The target was a DUF3467 domain-containing protein from Methanosalsum natronophilum, and the sequence used may represent only one domain of it. The binder was an antibody Fv, whose VH and VL chains are each numbered sequentially here. All structures and outcomes below were computed, and none rests on a binding measurement.

Target sequence: MKEKRRISIEIQQSEQFRQIYAIGAVGGHTPYDIRIGFYNDIPQTIGSQKQKHSMRRQIETEIILSPLAALELSGWLKQHLQEYERKFGPITRPRKQNISEKQIEDSSNLQGYI

Starting Fv: VH: EVQLQQSGAELVRPGALVKLSCKASGFTFTDYFIHWVKQRPEQGLEWIGRIDPGSGGAIYDPKFQGKASITADTSSNTAYLQLSSLTSEDTAVYYCARSSVGNIFGQLDYWGQGTSVTVSS VL: DIQMTQSPASLSVSVGETVTITCRASENILYEVAWYQQKQGKSPQLLVYAAAILADGVPSRFSGSGSGTQYSLKINSLQSEDFGNYYCQHGHITRLTTFGGGTKLEIK

Predicted complex (target, then binder):
């Protein structure tokens, strides 16, 4: 008979807890982990008025996951997106690009995002 | 096939200005940062800076602030390195190289053939 | 900025030997290391990225390892075409890129 064990999980915010809005992600992997850097694009108005349409991509935070945690996050996210679309309709991109076979160049480039 | 084709050798006088080019083909230009790397004779590699061709934003090693200017022209898929106020310290081979803009690490997976710049008095 | 201290600066070895080149980072860089080979008169070429992943087409006698501040490139059973210069690199999209000082690998 295995010994009875009860593990309760208390949910708390860390002292450094913060909420971050992000418009996208960059990432990659090592042999040991998966990296996800969440970013925003911030307009830059510089004194040089000739180059007024400048954007700075700001990496707000980087999350490092074990391969298993990344696998489970991927499934969890897919599930939530399916439910979202069921309730609110399809998620569509503002401008549809032709996405035939141009995304994959070699294995070293798999460390990008969509 | 991926190519980064660099402009030809330059022989220039001290105090002059030179503009080097790096023409990309075989990949989507705006999917990659273009980096510039200096190598003096019998010396190691020095990173100068990189540009995001999509935004036009460039960053530089502080050693090259005021010396180097990196630009890109997406209509010709070409990145440029401009070096000003040339001295003998600027005599080197200059490489362009790429890294994916979506890659968090930034390894340089393809390099141009290099451009030799000789500054002679 | 991250400083990469590469050693040795030069190494004289025979074909068939095993070589280890080391880079020490000025702080913990979490596997953010690439290695390059530069043969005489040629452009550098990527060998290893993310500390231990071999780039496509690189022979399996090359391997990368390390963690924290210490990273190494190992070449097993050195071949005559492996002589040249080797450089480590730290790179992260939020940081400036830095190279190690290089290692010249010469035939004995």
């Amino acid at each position: 008979m295995k010994e009875k064990r009860r593990i309760s999980i208390e949910i708390q915010q860390s002292e450094q807890f913060r909420q971050i809005y992000a418009i996208g992600a960059v990432g990659g992997h090592t042999p040991y982990d998966i990296r996800i850097g969440f970013y925003n694009d911030i307009p830059q108005t510089i004194g040089s008025q000739k180059q007024k349409h400048s954007m700075r991509r700001q990496i707000e935070t980087e999350i490092i996951l074990s391969p298993l945690a990344a696998l489970e996050l991927s499934g969890w996210l897919k599930q939530h997106l399916q439910e979202y679309e069921r309730k609110f309709g399809p998620i569509t991109r503002p401008r549809k690009q032709n996405i035939s076979e141009k995304q994959i160049e070699d294995s070293s480039n798999l460390q990008g995002y969509i | 096939e991926v190519q980064l084709q660099q402009s030809g050798a330059e022989l220039v006088r001290p105090g002059a200005l030179v503009k080097l080019s790096c023409k990309a083909s075989g990949f989507t230009f705006t999917d990659y940062f273009i980096h510039w790397v200096k190598q003096r004779p019998e010396q190691g590699l020095e990173w100068i800076g990189r540009i995001d061709p999509g935004s036009g934003g460039a960053i530089y090693d502080p050693k090259f602030q005021g010396k180097a200017s990196i630009t890109a022209d997406t209509s010709s898929n070409t990145a440029y390195l401009q070096l000003s106020s040339l001295t003998s310290e600027d005599t080197a081979v200059y490489y362009c190289a790429r890294s994916s803009v979506g890659n968090i690490f930034g390894q340089l997976d393809y390099w141009g053939q290099g451009t030799s710049v000789t500054v002679s008095s | 900025d991250i400083q990469m201290t590469q050693s040795p600066a030069s190494l004289s070895v025979s074909v068939g030997e095993t070589v280890t080149i080391t880079c020490r980072a000025s702080e913990n860089i979490l596997y953010e290391v690439a290695w390059y080979q530069q043969k005489q008169g040629k452009s550098p070429q990527l060998l290893v990225y993310a500390a231990a992943i071999l780039a496509d087409g690189v022979p399996s006698r090359f391997s990368g390892s390390g963690s924290g501040t210490q990273y190494s490139l190992k070449i097993n059973s050195l071949q005559s075409e492996d002589f040249g210069n080797y450089y480590c690199q730290h790179g992260h999209i939020t940081r400036l890129t830095t190279f190690g000082g290089g290692t010249k690998l010469e035939i004995k």

The site consisted mostly of β-strands, centered on the target's Val26 to Thr30 and the loop residues Pro31 and Tyr32, with Arg35, Ile59 and Glu62 nearby. In the starting model, VH Gly102 and Ile104 of CDR-H3 formed main-chain hydrogen bonds with the target's Gly27, while VH Phe105 lay across Gly28, His29, Thr30 and Arg35. The VL loops met the target around Thr30, Arg35, Ile59 and Glu62. A script chose the mutations, and each mutant was built on the running best and compared with it.

## Mutant 1: VH 102 and VL 31

VH Gly102Trp with VL Tyr31Leu improved predicted binding. Trp102 kept the main-chain hydrogen bond to the target's Gly27 and added packing against Val26, Tyr39 and Arg57. An indole ring offers a broad face to aliphatic, aromatic and arginine side chains, which glycine cannot do. In CDR-L1, Leu31 touched the target's Thr30 and Tyr32, as tyrosine had. The pose shifted, and VL Ile53 also reached the target's His29. Tryptophan was the likelier source of the gain, although the mutations were not separated. Both were carried forward.

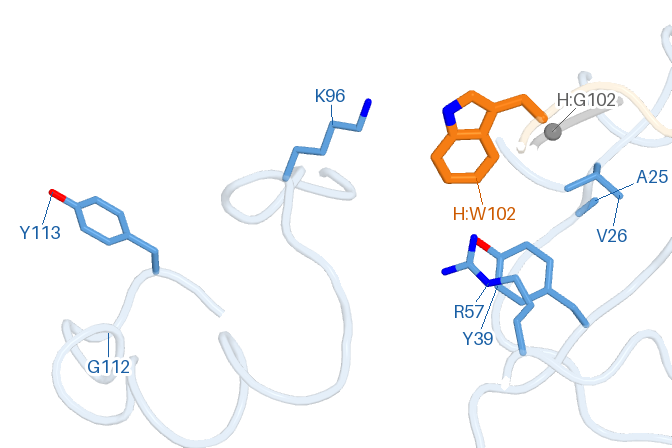
VH Gly102Trp is shown near the target's Val26, Tyr39 and Arg57, with the old side chain in gray, the new one in orange and target residues in blue. Only one of the repeated predictions is pictured each time, with dashes for its possible hydrogen bonds; the description keeps to bonds found in a majority of the models.

## Mutant 2: VH 105 and VL 31, 32 and 50

The combination of VH Phe105Trp with VL Leu31Gln, Glu32Asp and Ala50Gln was predicted to bind much more weakly. No reliable complex emerged, so the new contacts were unknown. VH Phe105, VL Leu31 and VL Ala50 had all packed on the target's Thr30, and larger or more polar replacements may have disturbed that cluster. Asp32 retained the negative charge that had lain near the target's Glu62.

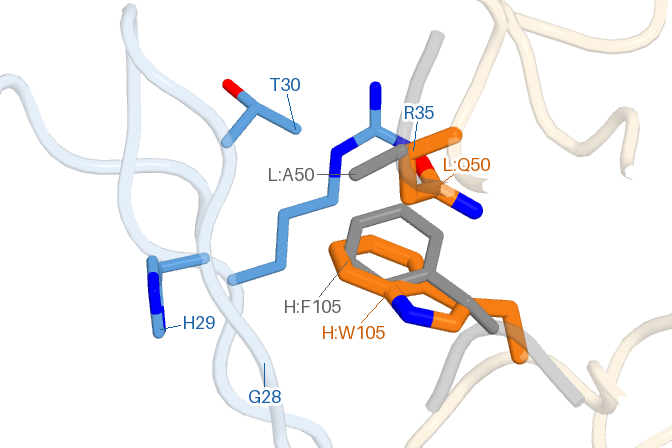
VH Phe105Trp and VL Ala50Gln are shown with the target's Gly28, His29, Thr30 and Arg35.

## Mutant 3: VH 105 and VL 52

Predicted binding fell sharply with VH Phe105Asp and VL Ala52Tyr, and the Fv could not be placed with confidence. Aspartate might seem a good partner for the target's Arg35, but it removed the ring covering Gly28 to Thr30, and burying a carboxylate is costly. Tyrosine also added bulk where VL Ala52 had rested on the target's Pro31. Either change could have been responsible.

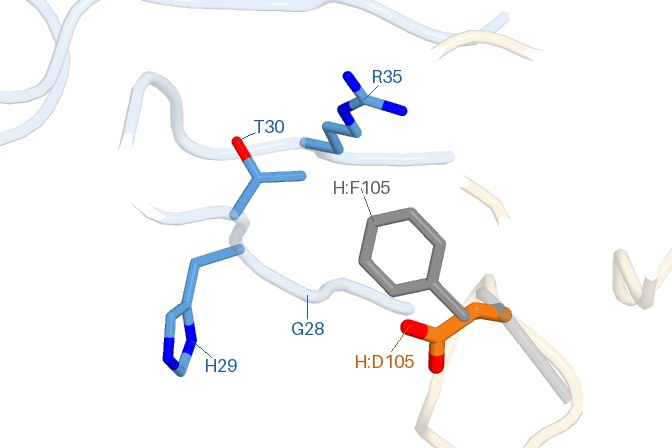
VH Phe105Asp is shown beside the target's Gly28 to Thr30 and Arg35.

## Mutant 4: VH 31 and VL 53

With VH Asp31Asn and VL Ile53Thr, predicted binding was reduced. VH residue 31, in CDR-H1, had no consistent target contact in either form. VL Ile53, in CDR-L2, had packed against the target's His29, Thr30 and Pro31, whereas the smaller threonine only grazed the latter two. Lost coverage of this patch was the likely explanation.

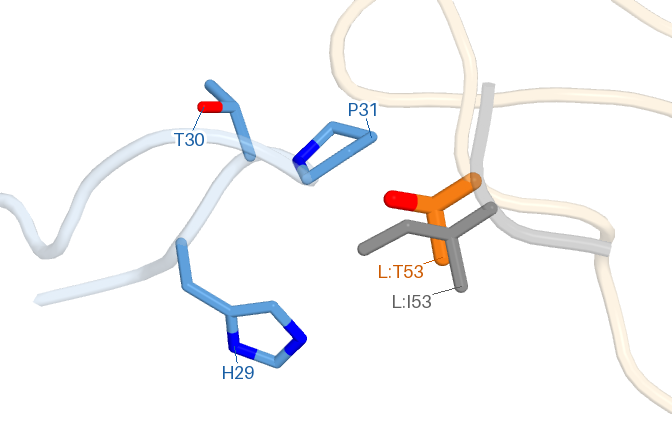
VL Ile53Thr is shown next to the target's His29, Thr30 and Pro31.

## Mutant 5: VH 102 and 105

A mutant carrying VH Trp102Gln and Phe105His was predicted to bind more weakly. Gln102 preserved the main-chain bond to the target's Gly27 but lost the packing on Val26, Tyr39 and Arg57. His105 exchanged the broad contact of phenylalanine for a hydrogen bond to the backbone of the target's His29. That polar contact apparently did not repay the loss of packing at the two positions.

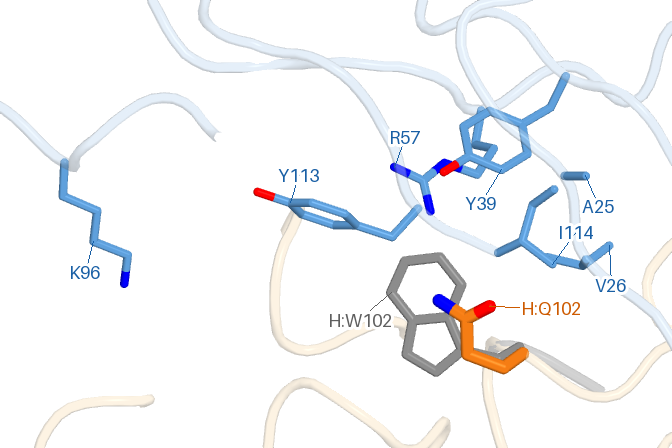
VH Trp102Gln is shown among target residues including Val26, Tyr39 and Arg57.

## Mutant 6: VH 104 and VL 31, 50 and 52

VH Ile104Phe, together with VL Leu31Phe, Ala50Arg and Ala52Gly, greatly reduced predicted binding. The model gave no dependable pose. VH Ile104 had packed on the target's Gly27 and Glu62 while pairing with the Gly27 backbone, and a rigid ring may have fitted poorly so close to the strand. The VL mutations simultaneously altered the surface facing the target's Thr30, Pro31 and Tyr32, so the cause could not be isolated.

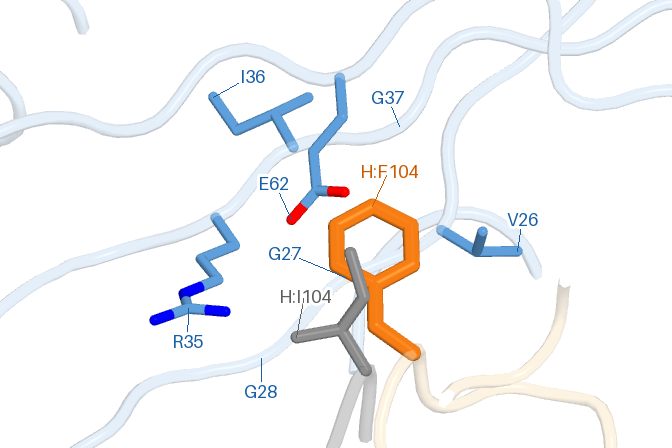
VH Ile104Phe is shown with the target's Val26 to Gly28, Arg35 and Glu62.

## Mutant 7: VH 55, 56, 57 and 103

Introducing VH Ser55Leu, Gly56His, Gly57Asp and Asn103Ser gave a design predicted to bind more tightly. Positions 55 to 57 of CDR-H2 had previously made little contact. In a shifted pose, Leu55 formed a main-chain hydrogen bond with the target's Met55 and packed on Met55 and Arg57, and His56 rested on the target's Ser54. Asp57 made a salt bridge with the target's Arg56 and a hydrogen bond to Gln44. Ser103, like the asparagine before it, only brushed the target's Gly27. The gain probably came from engaging another strand with both nonpolar and complementary charged groups. This mutant became the running best.

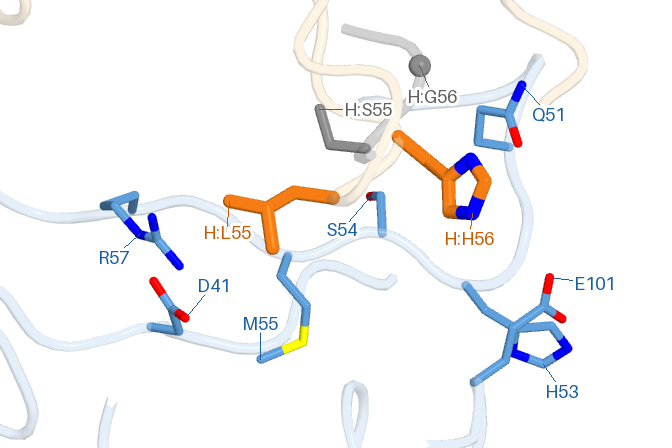
VH Ser55Leu and Gly56His are shown near the target's His53, Ser54, Met55 and Arg57.

## Mutant 8: VH 55, 56 and 103 and VL 92

Predicted binding was greatly reduced by VH Leu55Gln, His56Pro and Ser103Gln with VL His92Arg. Gln55 still packed on the target's Met55 and bonded to its backbone, but lost Arg57. Pro56 kept contact with the target's Ser54, though proline may have constrained the loop, and Gln103 made only glancing contacts. In CDR-L3, Arg92 replaced a hydrogen bond to the target's Glu62 with a salt bridge. Elsewhere, VH Ile104 gained the target's Arg35 and VL Ala52 lost Pro31. These modest changes did not fully explain so large a decline.

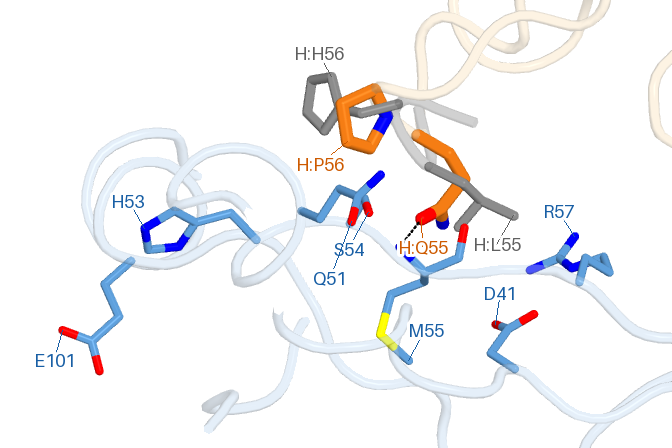
VH Leu55Gln and His56Pro are shown with the target's Ser54, Met55 and Arg57.

## Mutant 9: VH 55 and 104 and VL 30 and 31

VH Leu55Tyr and Ile104Asp, combined with VL Leu30Asp and Leu31Ile, were predicted to weaken binding severely. The pose became uncertain. Asp104 put a negative charge where isoleucine had packed on the target's Val26, Gly27 and Glu62, risking both burial and repulsion. The other mutations altered residues that had contacted the target's Met55 and Arg57 (VH 55), Arg35 (VL 30), and Thr30 and Tyr32 (VL 31), and may also have contributed.

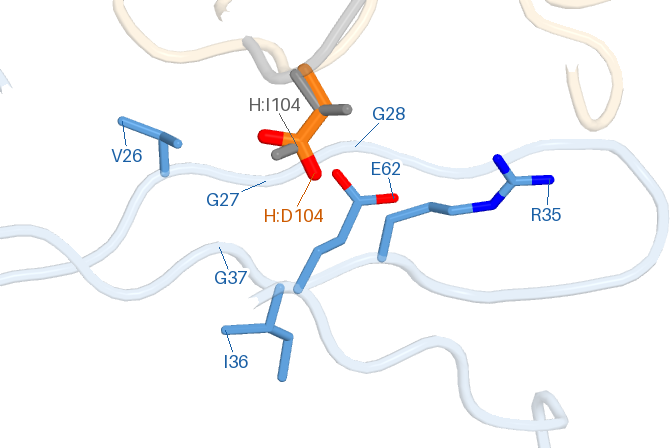
VH Ile104Asp is laid onto the earlier design's pose, beside the target's Val26, Gly27, Arg35 and Glu62.

## Mutant 10: VH 55 and 105

The pair VH Leu55Ile and Phe105Tyr was predicted to bind far more weakly. Ile55 reproduced the contacts of leucine. Tyr105 stayed on the target's Gly28 and His29 but lost Thr30 and Arg35, suggesting that the added hydroxyl was poorly accommodated. VH Ile104 gained packing on the target's Arg35 and Ile36, while VL Ala52 left Pro31. The contacts pointed toward position 105, although an effect of β-branching at 55 could not be excluded.

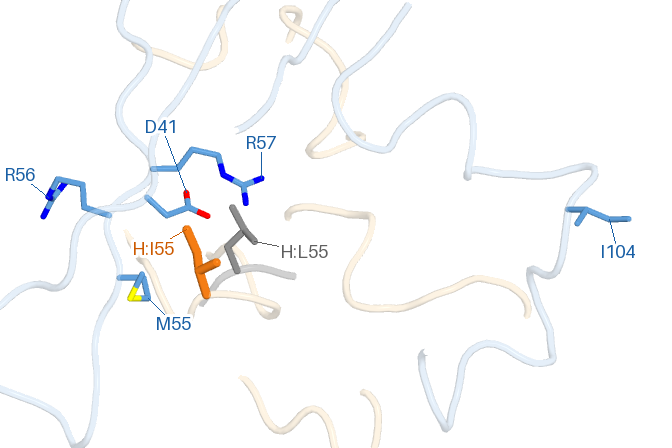
VH Leu55Ile is shown near the target's Asp41, Met55, Arg56 and Arg57.

## Mutant 11: VH 55 and VL 30

A large loss of predicted binding followed VH Leu55Ser and VL Leu30Asn. The restored serine hydrogen-bonded to the backbone of the target's Met55 but no longer packed on Met55 or Arg57, and VH His56 lost its contact with Ser54. VL Asn30 kept the main-chain bond to the target's Arg35. The visible losses thus lay in CDR-H2, suggesting that leucine helped seat that loop.

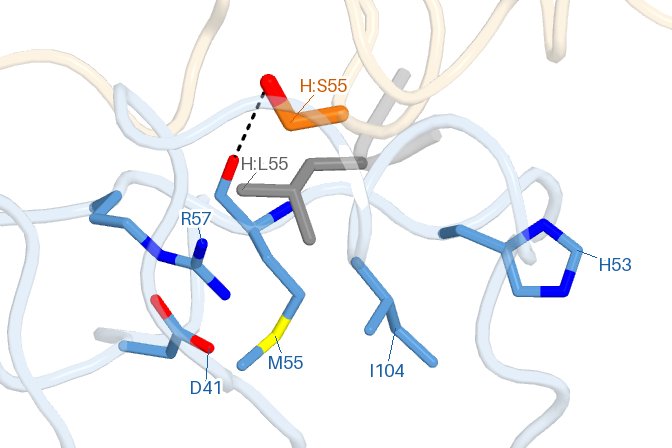
VH Leu55Ser is shown with the target's His53, Met55 and Arg57.

## Mutant 12: VH 100 and 101 and VL 50 and 53

Predicted binding was improved by VH Ser100Asp and Val101Ser with VL Ala50Val and Ile53Tyr. Asp100 made no lasting target contact, and residue 101 remained only lightly against the target's Val26. VL Val50 packed on the target's Thr30, as alanine had. Tyr53 retained the packing on the target's His29, Thr30 and Pro31 and added hydrogen bonds to His29 and the Thr30 backbone. Tyrosine can cover a surface and satisfy polar groups at once, making it the most plausible contributor. Meanwhile, VH Ile104 traded the target's Glu62 for Arg35, and VL Ala52 lost Pro31. All four mutations entered the running best.

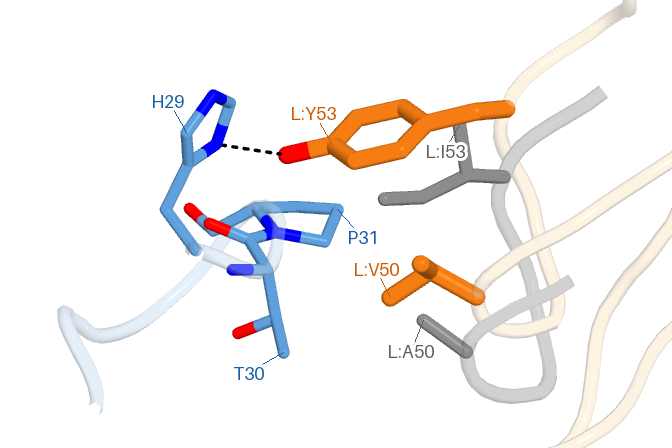
VL Ile53Tyr and Ala50Val are shown against the target's His29, Thr30 and Pro31.

## Mutant 13: VH 57 and 105 and VL 50 and 93

With VH Asp57Asn and Phe105Asn plus VL Val50Gly and Ile93Tyr, predicted binding dropped steeply. No trustworthy pose was obtained. The mutations removed the charge paired with the target's Arg56, stripped nonpolar surface from around Thr30, and enlarged a CDR-L3 residue that had packed on the target's Val26 and Ile59. Any of these could have mattered.

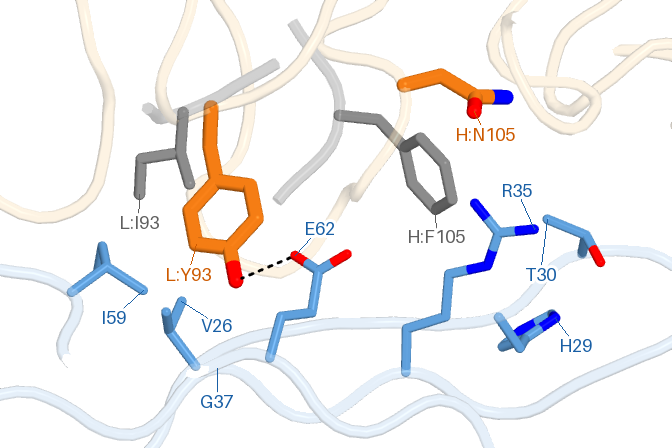
VL Ile93Tyr and VH Phe105Asn are shown with target residues including Val26, Thr30, Arg35 and Ile59.

## Mutant 14: VH 31, 55 and 57 and VL 93

The mutant bearing VH Asp31Gly, Leu55Val and Asp57Glu with VL Ile93Phe was predicted to bind much more weakly. Its placement on the target was unresolved. Gly31 removed a charge that had lain near the target's like-charged Asp106, but any benefit was outweighed. Valine may have been too short to span the target's Met55 and Arg57, glutamate may have misplaced the charge facing Arg56, or phenylalanine may have crowded Val26 and Ile59.

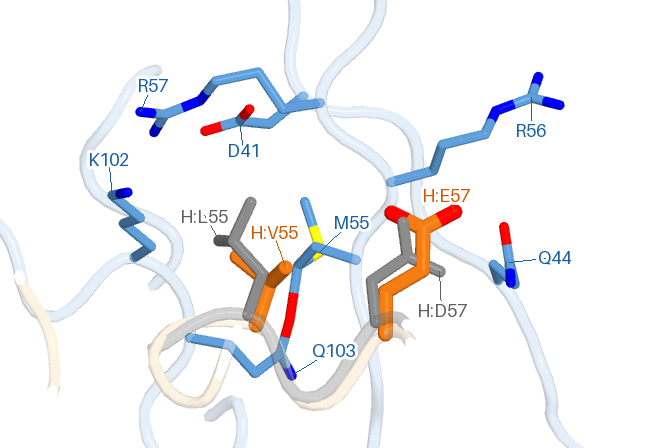
VH Leu55Val and Asp57Glu are shown near the target's Gln44, Met55, Arg56 and Arg57.

## Mutant 15: VL 32 and 53

VL Glu32Leu and Tyr53Phe reduced predicted binding. Leu32 relieved the like-charge pairing with the target's Glu62 but gave up a salt bridge to Arg35, which it scarcely reached. Phe53 kept the packing on the target's His29 to Pro31 but, lacking a hydroxyl, lost the hydrogen bonds. These polar contacts seemed useful together, though their separate contributions were unknown.

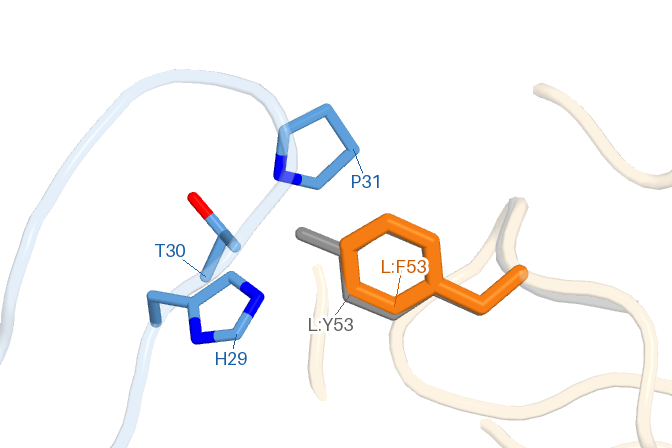
VL Tyr53Phe is shown beside the target's His29, Thr30 and Pro31.

## Mutant 16: VL 31 and 93

Predicted binding was markedly reduced with VL Leu31Lys and Ile93Arg. Lys31 retained contact with the target's Tyr32 but lost Thr30. Arg93 still packed on the target's Val26 and Ile59, which put a charged side chain against nonpolar ones. The contacts changed little for so large an effect, and the cost of desolvating the new charges offered one possible explanation.

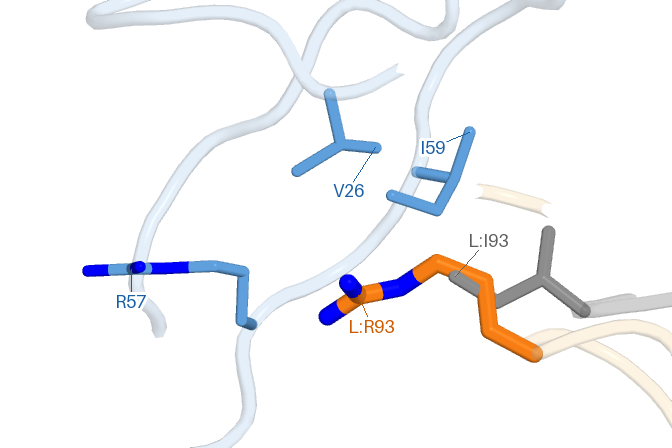
VL Ile93Arg is shown with the target's Val26, Arg57 and Ile59.

## What the predictions favored

The best design overall was mutant 12, which also carried the mutations of mutants 1 and 7. It was predicted to bind far more tightly than the starting Fv, with a confidently modelled interface.

Final Fv: VH: EVQLQQSGAELVRPGALVKLSCKASGFTFTDYFIHWVKQRPEQGLEWIGRIDPGLHDAIYDPKFQGKASITADTSSNTAYLQLSSLTSEDTAVYYCARSDSWSIFGQLDYWGQGTSVTVSS VL: DIQMTQSPASLSVSVGETVTITCRASENILLEVAWYQQKQGKSPQLLVYVAAYLADGVPSRFSGSGSGTQYSLKINSLQSEDFGNYYCQHGHITRLTTFGGGTKLEIK

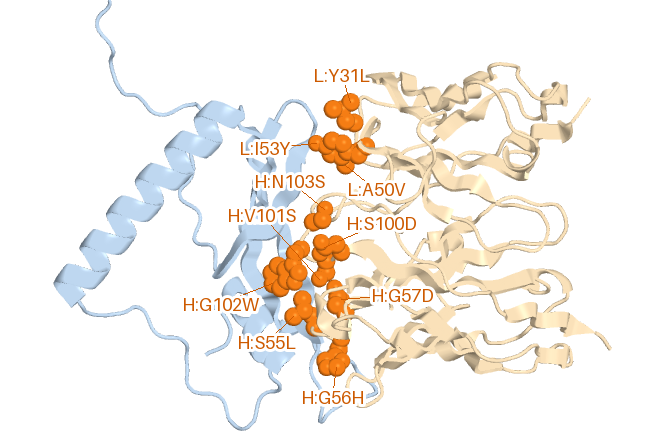
The final complex is shown with the target in pale blue, the binder in pale orange and the side chains that differ from the start as orange spheres.

The predictions favored a CDR-H3 that paired with the backbone of the target's Gly27 and surrounded it with nonpolar side chains. These were tryptophan at VH 102 against Val26 and Tyr39, isoleucine at VH 104, and phenylalanine at VH 105 across Gly28 to Thr30 and Arg35. In CDR-H2, they favored leucine at VH 55 on the target's Met55 and Arg57, histidine at VH 56 on Ser54, and aspartate at VH 57 opposite Arg56.

On VL, the preferred arrangement placed Leu31 and a small nonpolar residue at 50 against the target's Thr30, with Tyr53 both packing and hydrogen bonding along His29 to Pro31. VL Glu32 paired with the target's Arg35, VL His92 bonded to Glu62, and VL Ile93 covered Val26 and Ile59.

The predictions argued against putting charges at the packing positions, enlarging VH 104 or VL 93, and trading broad packing for an isolated hydrogen bond. Every mutant that replaced VH Leu55 or Phe105, even conservatively, was predicted to bind more weakly. Because mutations were always made in groups, each preference for a single position remained an inference.